# Fitting an antibody to a charged face of Cas2

This site on the CRISPR-associated endoribonuclease Cas2, from a Planctomycetales bacterium, posed a problem of mixed charge. Basic and acidic side chains lay close together, so a binder residue reaching for an opposite charge risked meeting a like one.

Target sequence: MLALVIYDISQDKARKKVADHLLDLGLVRTQYSVFLGTVDKNRLDELVLFAESQLDATDKLYVIPVQRDDLSAARVVGLGFDEQLVTDEILTKVI

Starting antibody Fv: VH: QVQLQESGAELMKPGASVKLSCKTSGYTFTDYFMEWLKQRPGHGLEWVGEIDPDGGFAKYNEKFKGRATFTADTSSNMAYMQLSSLTTEDSAIYYCARLSETDPDALAYWGQGTSVTVSS VL: DIVMTQSPSSLSVSAGEKVTLSCKSSQSLLRTRKKKNSVAWYQQKPGQAPKLLIYGGSTRESGVPDRFTGSGSGTDFTLTISSVQAEDLAVYYCQNNYDMPYTFGAGTKLELK

Structure prediction before any mutation:
């Protein structure tokens, strides 16, 4: 499924672990605390459980399912994201 | 063993820019944030911000946002801090530092510091 | 921003005396799920980088002598040196590791008489 993951994590160690886990799942980091990409639902459910074990009571993590058509209609200001990479249409961008 | 080696002292004019370096060794550079700190005589220590060398995404203390820029070069294991529009208030010792492996973590590894002097 | 208030600003003691340094935060630094205080203590000798002494409010970093003890919880934290030695002459800082920006106290300078 295509997912947008957004978090606000206060402790450095927990933030690094969650970010590294999201990268290991193959999500693309689009901002400091924002990830977007295609991931298996079961692996995403495991990430949520991992985050629950790492986060403090005031920390937040949202996983938002995104439809391909909604992503294609996105309005972007500034540097954007590679739609083909986040939808797994390409696995590695060659530049 | 973890080592952080910072660049040498800098003498600067107001309005200039300076780029400080931090060479890392003894650990996997991309596994940890790199922290930057400022120490001005009589004002103690301030956190400037941090960078994730894995991808180069940075977070800044609002006091330095727009003037400080962090970069990381994973091919050379080097972290950099650039500070622009220098004033005499920027005269300080600047440290790079890395967090411990413990939980809770803390700043266990420090560079030796780089002195920056800004004078007219 | 979390304000870290250290007292006293300086302290002059004789070798072998017990000293107590105070650090107070403007909000609780207790991680309620982990039951750990996100506060650290550092020692800085003249011309040197800070050295980590205590993390998590009360845990000594490896190689730190037993005479250094961190205590307190919530908003009130203490660094105790049970028997001050000559090599303990330094400035001591506490730091908020709870939330960004990771702020420091102004420091306590320890001097020997």
């Amino acid at each position: 499924m295509l997912a947008l993951v957004i978090y606000d994590i206060s402790q450095d160690k927990a933030r690094k672990k969650v970010a590294d886990h999201l990268l290991d799942l193959g999500l693309v980091r689009t901002q400091y605390s924002v990830f977007l990409g295609t991931v298996d639902k079961n692996r995403l459910d495991e990430l949520v459980l991992f985050a629950e074990s790492q986060l403090d009571a005031t920390d937040k993590l949202y996983v938002i399912p995104v439809q391909r058509d909604d992503l294609s209609a996105a309005r972007v200001v500034g540097l954007g994201f590679d739609e083909q990479l986040v939808t797994d249409e390409i696995l590695t961008k060659v530049i | 063993q973890v080592q952080l080696q910072e660049s040498g002292a800098e003498l600067m004019k107001p309005g200039a820019s300076v780029k400080l370096s931090c060479k890392t060794s003894g650990y996997t550079f991309t596994d940890y944030f790199m922290e930057w700190l400022k120490q001005r005589p009589g004002h103690g220590l301030e956190w400037v911000g941090e960078i994730d060398p894995d991808g180069g995404f940075a977070k800044y203390n609002e006091k330095f946002k727009g003037r400080a820029t962090f970069t990381a070069d994973t091919s050379s294991n080097m972290a950099y801090m650039q500070l622009s529009s220098l004033t005499t208030e920027d005269s300080a010792i600047y440290y790079c530092a890395r967090l411990s492996e413990t939980d809770p973590d803390a700043l266990a590894y420090w560079g030796q510091g780089t002195s920056v002097t800004v004078s007219s | 921003d979390i304000v870290m208030t250290q007292s006293p600003s300086s302290l002059s003691v004789s070798a072998g005396e017990k000293v107590t340094l105070s650090c107070k935060s403007s909000q609780s630094l207790l991680r309620t799920r982990k039951k750990k205080n996100s506060v650290a203590w550092y020692q800085q000798k003249p011309g040197q980088a800070p050295k980590l002494l205590i993390y998590g409010g009360s845990t000594r970093e490896s190689g730190v002598p037993d005479r250094f003890t961190g205590s307190g919880s919530g908003t009130d934290f203490t660094l105790t040196i049970s028997s001050v030695q000559a090599e303990d002459l330094a400035v001591y800082y506490c730091q908020n590791n709870y939330d960004m920006p990771y702020t420091f106290g102004a420091g306590t300078k320890l001097e020997l008489k």

Structures and binding effects alike came from a computer model, not from measurement. Each variant was compared with the parent, the best design up to that point. Numbering is sequential along each chain; binder residues carry VH or VL, and all others belong to the target.

## 1. VH L99Y

VH L99Y, in CDR-H3, left computed binding about unchanged and was not kept. The leucine had rested against target D12, whereas the tyrosine met K13 in a shifted pose. VH E35 gained a salt bridge to K13 while VH E50 lost its bonds to R15 and Y32, changes that may have cancelled out.

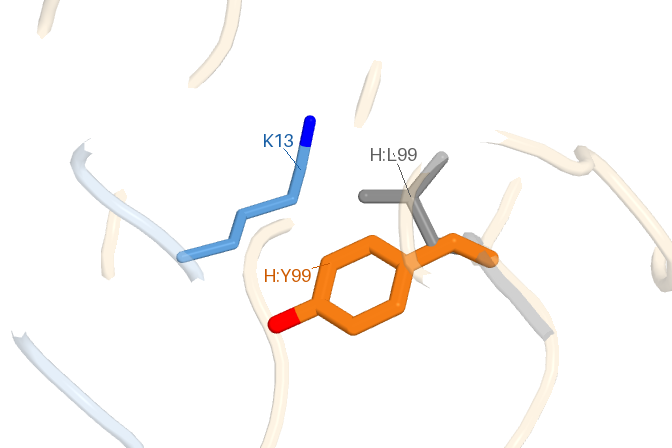
VH L99Y near target K13, with the old binder laid onto the new pose, the old side chain gray, the new one orange and the target blue. Throughout, dashed lines are the polar contacts of just the one model drawn; the text follows the consensus of the predictions, so the two can differ.

## 2. VH F33W

VH F33W, in CDR-H1, was predicted to weaken binding greatly. The phenylalanine had nestled against target D12, R15 and K16. The variant could not be placed reliably, so crowding by the larger ring remained only a possible explanation.

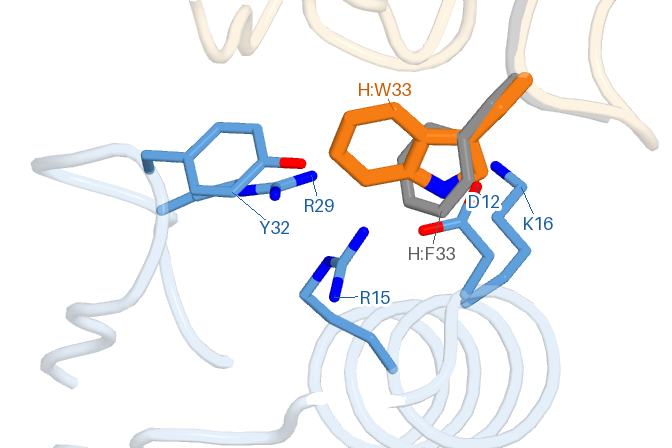
VH F33W laid onto the parent's pose, with target D12, R15, K16, R29 and Y32.

## 3. VH D105Y and VL R31S

With VH D105Y in CDR-H3 and VL R31S in CDR-L1, computed binding fell sharply. The aspartate had hydrogen-bonded to the target K13 backbone; the arginine had bonded to S10, touched Q11 and formed a salt bridge with D56. No dependable pose emerged, and neither edit could be blamed alone.

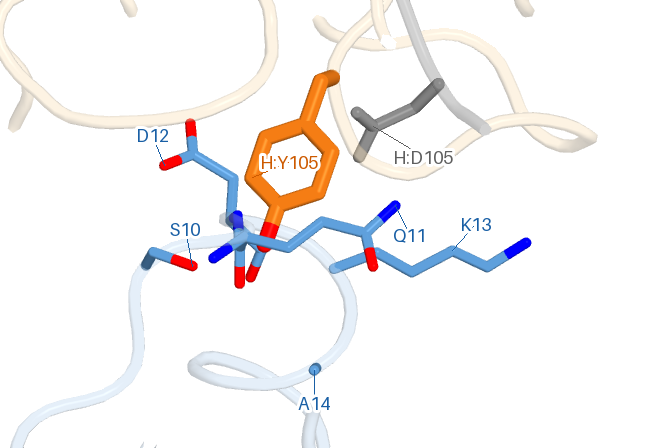
VH D105Y laid onto the parent's pose, with target S10 through A14.

## 4. VL K34Y and VL M100D

Pairing VL K34Y in CDR-L1 with VL M100D in CDR-L3 was expected to hurt badly. The lysine had hydrogen-bonded to target Q11, while the methionine only grazed D12, R15 and Y32. The new pose was uncertain, but losing that bond or adding an acid near D12 could have contributed.

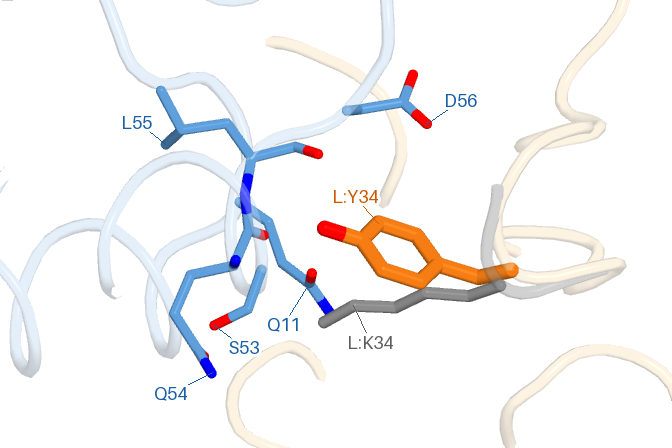
VL K34Y laid onto the parent's pose, with target Q11 and S53 through D56.

## 5. VH F57L and VL Y98L

Computed binding dropped steeply with VH F57L in CDR-H2 and VL Y98L in CDR-L3. The phenylalanine had covered target R29 through Y32, and the tyrosine's backbone had bonded to S10. Lost aromatic surface was a plausible cause, though no trustworthy pose supported it.

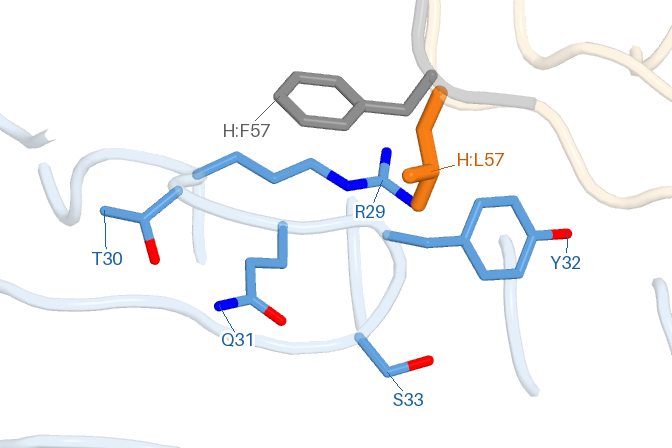
VH F57L laid onto the parent's pose, with target R29 through S33.

## 6. VH L99F

VH L99F was predicted to strengthen binding, and this variant became the parent. Like leucine, phenylalanine leaned on target D12. VH E50 gained packing against Y32 and VL M100 against R15, while VH T102 lost its backbone bond to K13 and VL Y102 its packing on D12. The ring perhaps filled the space better, without the hydroxyl that tyrosine had to accommodate.

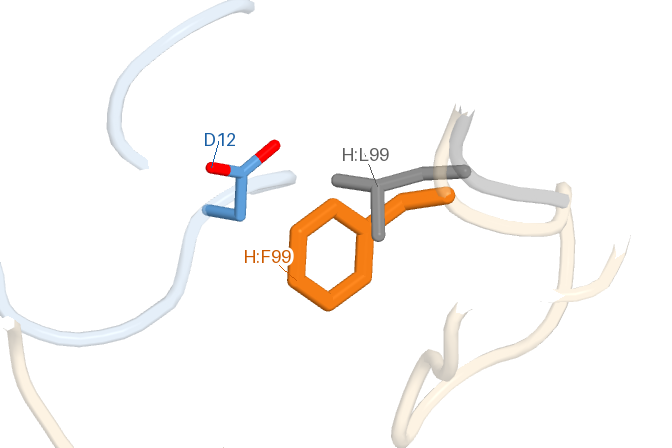
VH L99F beside target D12.

## 7. VH F57W

VH F57W made no appreciable difference to computed binding, so phenylalanine stayed. Tryptophan lay across the same target stretch, R29 through Y32, suggesting that this surface accepted a larger ring but offered it nothing extra.

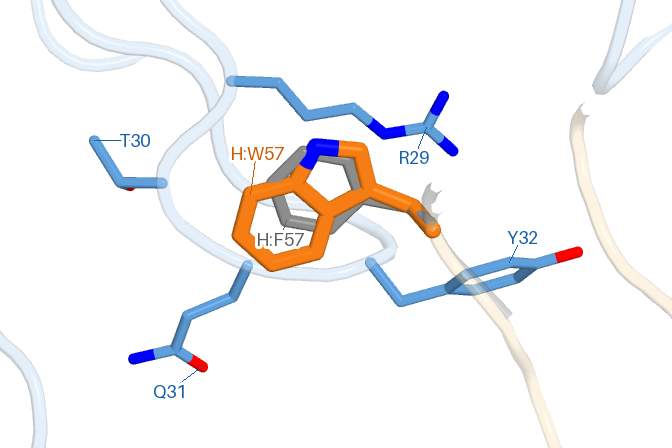
VH F57W with target R29, T30, Q31 and Y32.

## 8. VH F57L

On its own, VH F57L was expected to hurt severely. Leucine lost the ring's hold on target R29 through Y32 and found no lasting replacement. The pose shifted, with VH E50 trading its R15 salt bridge for one with K13. Since tryptophan had been tolerated, a broad aromatic face seemed to be what anchored this position.

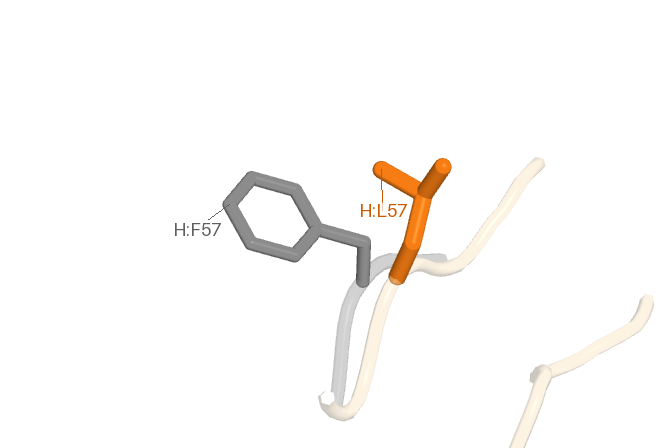
VH F57L, with the old binder laid onto the new pose and no target residue near enough to draw.

## 9. VH T30Y

VH T30Y, in CDR-H1, sent computed binding far down. Threonine had bonded to target K16 through its backbone, which tyrosine could in principle also do. The variant had no reliable pose, and the contacts did not explain the loss.

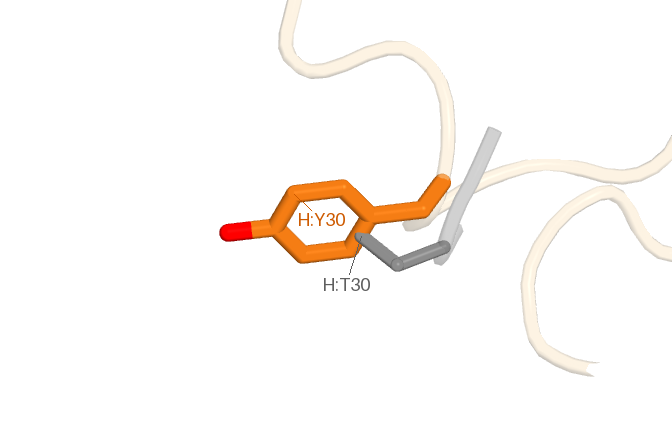
VH T30Y, with no target residue near enough to draw.

## 10. VH T102Y and VL Y102S

Together, VH T102Y in CDR-H3 and VL Y102S in CDR-L3 were predicted to weaken binding. The new VH tyrosine made a backbone hydrogen bond to target K13, which threonine had only brushed. The VL serine, however, lost the tyrosine's bonds to R15 and the S10 backbone. Its short reach probably outweighed the gain, although the edits were not separated.

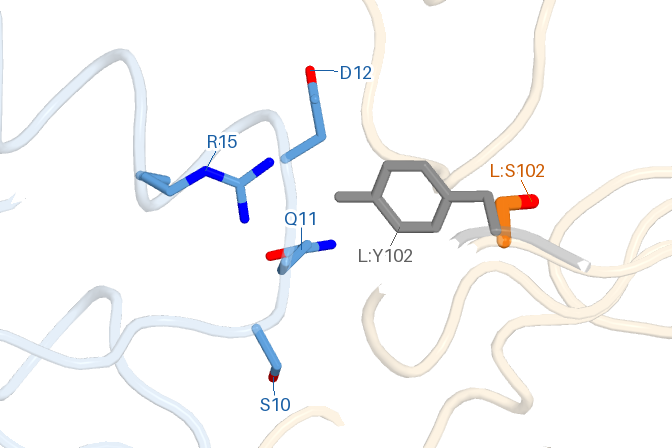
VL Y102S with target S10, Q11, D12 and R15.

## 11. VH E35K and VH D52L

VH E35K in CDR-H1, combined with VH D52L in CDR-H2, lowered computed binding drastically. Lysine might have relieved the glutamate's repulsion with target D12, but leucine could not preserve the aspartate's salt bridges to K16 and R29. With no credible pose, each edit's share remained unknown.

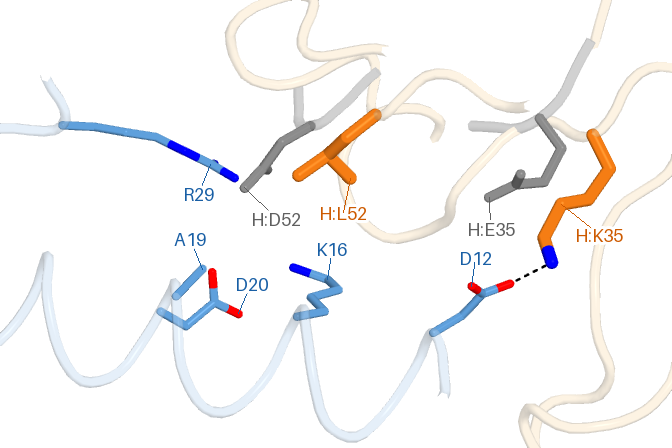
VH D52L and VH E35K with target D12, K16, A19, D20 and R29.

## 12. VL R33K and VL Y98F

VL R33K in CDR-L1 and VL Y98F in CDR-L3 were jointly expected to help, and both were carried forward. Arginine had bonded to the target L55 backbone, whereas lysine merely skimmed that region. The tyrosine's hydrogen bond to T58 gave way to one from phenylalanine's backbone to S10. Elsewhere, VH D105 gained a bond to Q11 and VL Y102 regained packing on D12, so the benefit may have been indirect; neither edit could be credited alone.

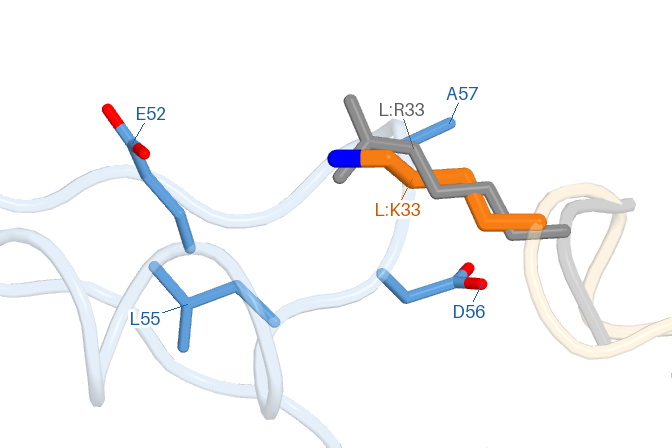
VL R33K with target E52, L55, D56 and A57.

## 13. VH D105S

After VH D105S, computed binding went down. Aspartate had hydrogen-bonded to target Q11 and the K13 backbone, while serine made only glancing contact with D12 and K13. VL Y102 also lost its hold on D12. The aspartate's bonds were apparently worth more than relief from its repulsion with D12.

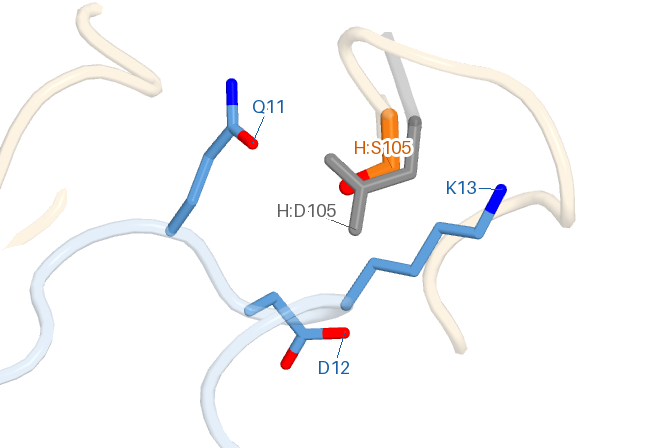
VH D105S with target Q11, D12 and K13.

## 14. VH G55D

VH G55D, in CDR-H2, was predicted to strengthen binding and joined the parent. Glycine had made no persistent contact, but aspartate lay against target R29 and formed a salt bridge with it. Neighbouring VH D54 gained a bridge to K16, although VH D103 lost packing on K13. The added acid seemed to complement this basic patch.

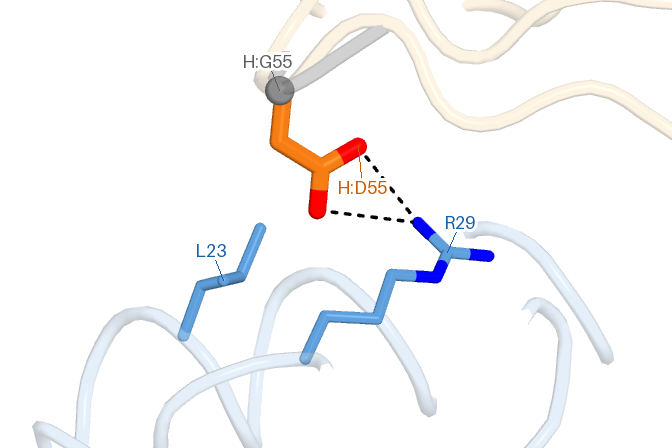
VH G55D with target L23 and R29.

## 15. VH D52R and VH D55S

VH D52R with VH D55S was expected to hurt greatly. These edits removed the carboxylates paired with target K16 and R29 and introduced a positive charge beside them. Repulsion and lost salt bridges were likely causes, though the variant's placement was unresolved.

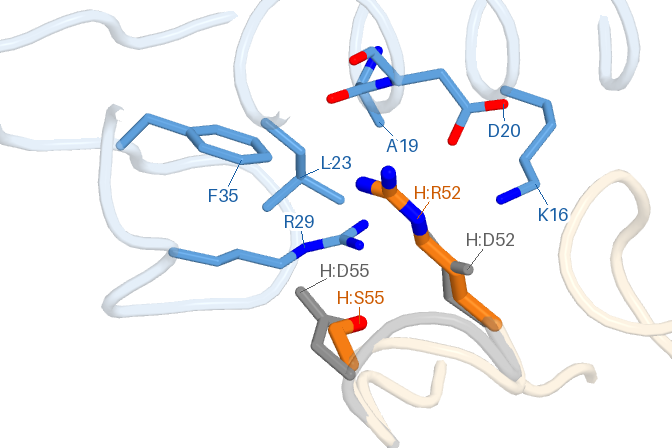
VH D52R and VH D55S laid onto the parent's pose, with target residues including K16, D20 and R29.

## 16. VH F33W

Retried in the current parent, VH F33W again drove computed binding far down. This time tryptophan kept the phenylalanine's contacts with target D12, R15 and K16, reached Y32 and bonded to the D12 backbone. However, VH E50 lost packing on Y32 and VH D105 its bond to Q11. The bulkier ring may have disturbed its neighbours, but the contacts did not fully explain so large a drop.

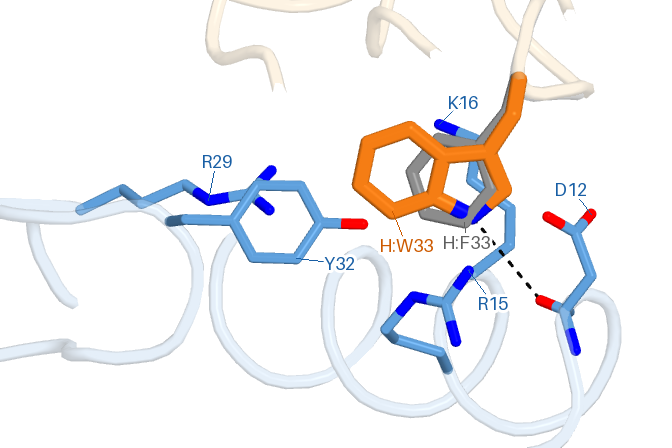
VH F33W with target D12, R15, K16, R29 and Y32.

## 17. VH E50Y

VH E50Y, in CDR-H2, was predicted to weaken binding severely. Glutamate had formed a salt bridge with target R15 and a hydrogen bond with Y32. Tyrosine instead bonded to D20 in a different pose, suggesting that the acid had helped orient the antibody despite lying near D12.

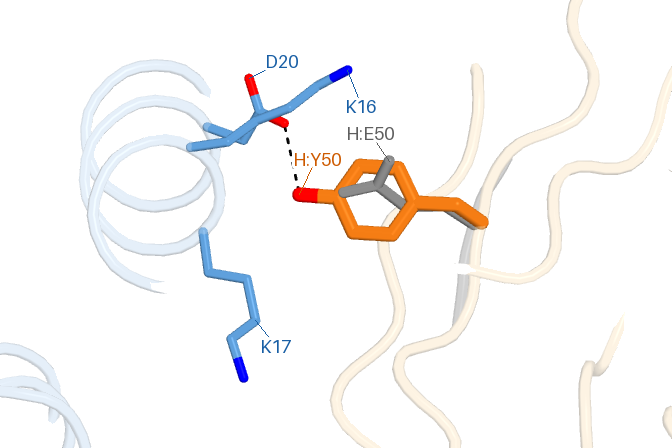
VH E50Y with target K16, K17 and D20, the old binder laid onto the new pose.

## What this target wants from a binder

The best design carried VH G55D, VH L99F, VL R33K and VL Y98F, and its computed binding was far stronger than the start's.

Final sequence: VH: QVQLQESGAELMKPGASVKLSCKTSGYTFTDYFMEWLKQRPGHGLEWVGEIDPDDGFAKYNEKFKGRATFTADTSSNMAYMQLSSLTTEDSAIYYCARFSETDPDALAYWGQGTSVTVSS VL: DIVMTQSPSSLSVSAGEKVTLSCKSSQSLLRTKKKKNSVAWYQQKPGQAPKLLIYGGSTRESGVPDRFTGSGSGTDFTLTISSVQAEDLAVYYCQNNFDMPYTFGAGTKLELK

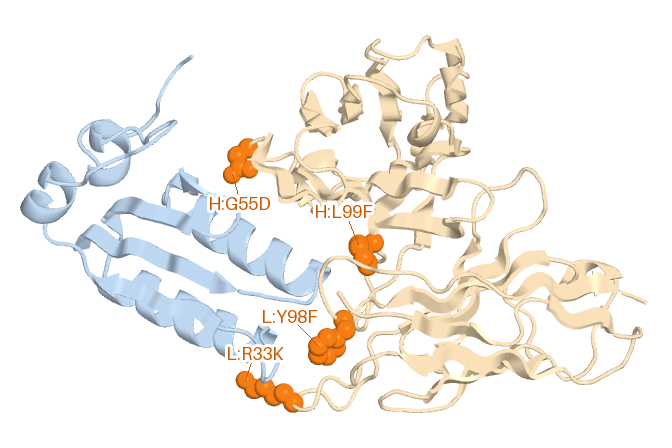
The final complex, with the target pale blue, the binder pale orange and side chains differing from the start as orange spheres.

The predictions favored acids facing the target's basic residues: VH E50 at R15, and VH D52, VH D54 and VH D55 around K16 and R29. They also favored aromatic rings of suitable size, with VH F33 against the helix, VH F99 against D12, and VH F57, or tryptophan there, across R29 through Y32. VH D105 and VL Y102 supplied hydrogen bonds around S10 through R15, supported by VL R31 and VL K34, although these VL positions were edited only in pairs.

The predictions argued against enlarging VH F33, putting tyrosine at VH T30 or VH E50, replacing the VH F57 ring with leucine, or removing a well-bonded acid merely because a like charge sat nearby.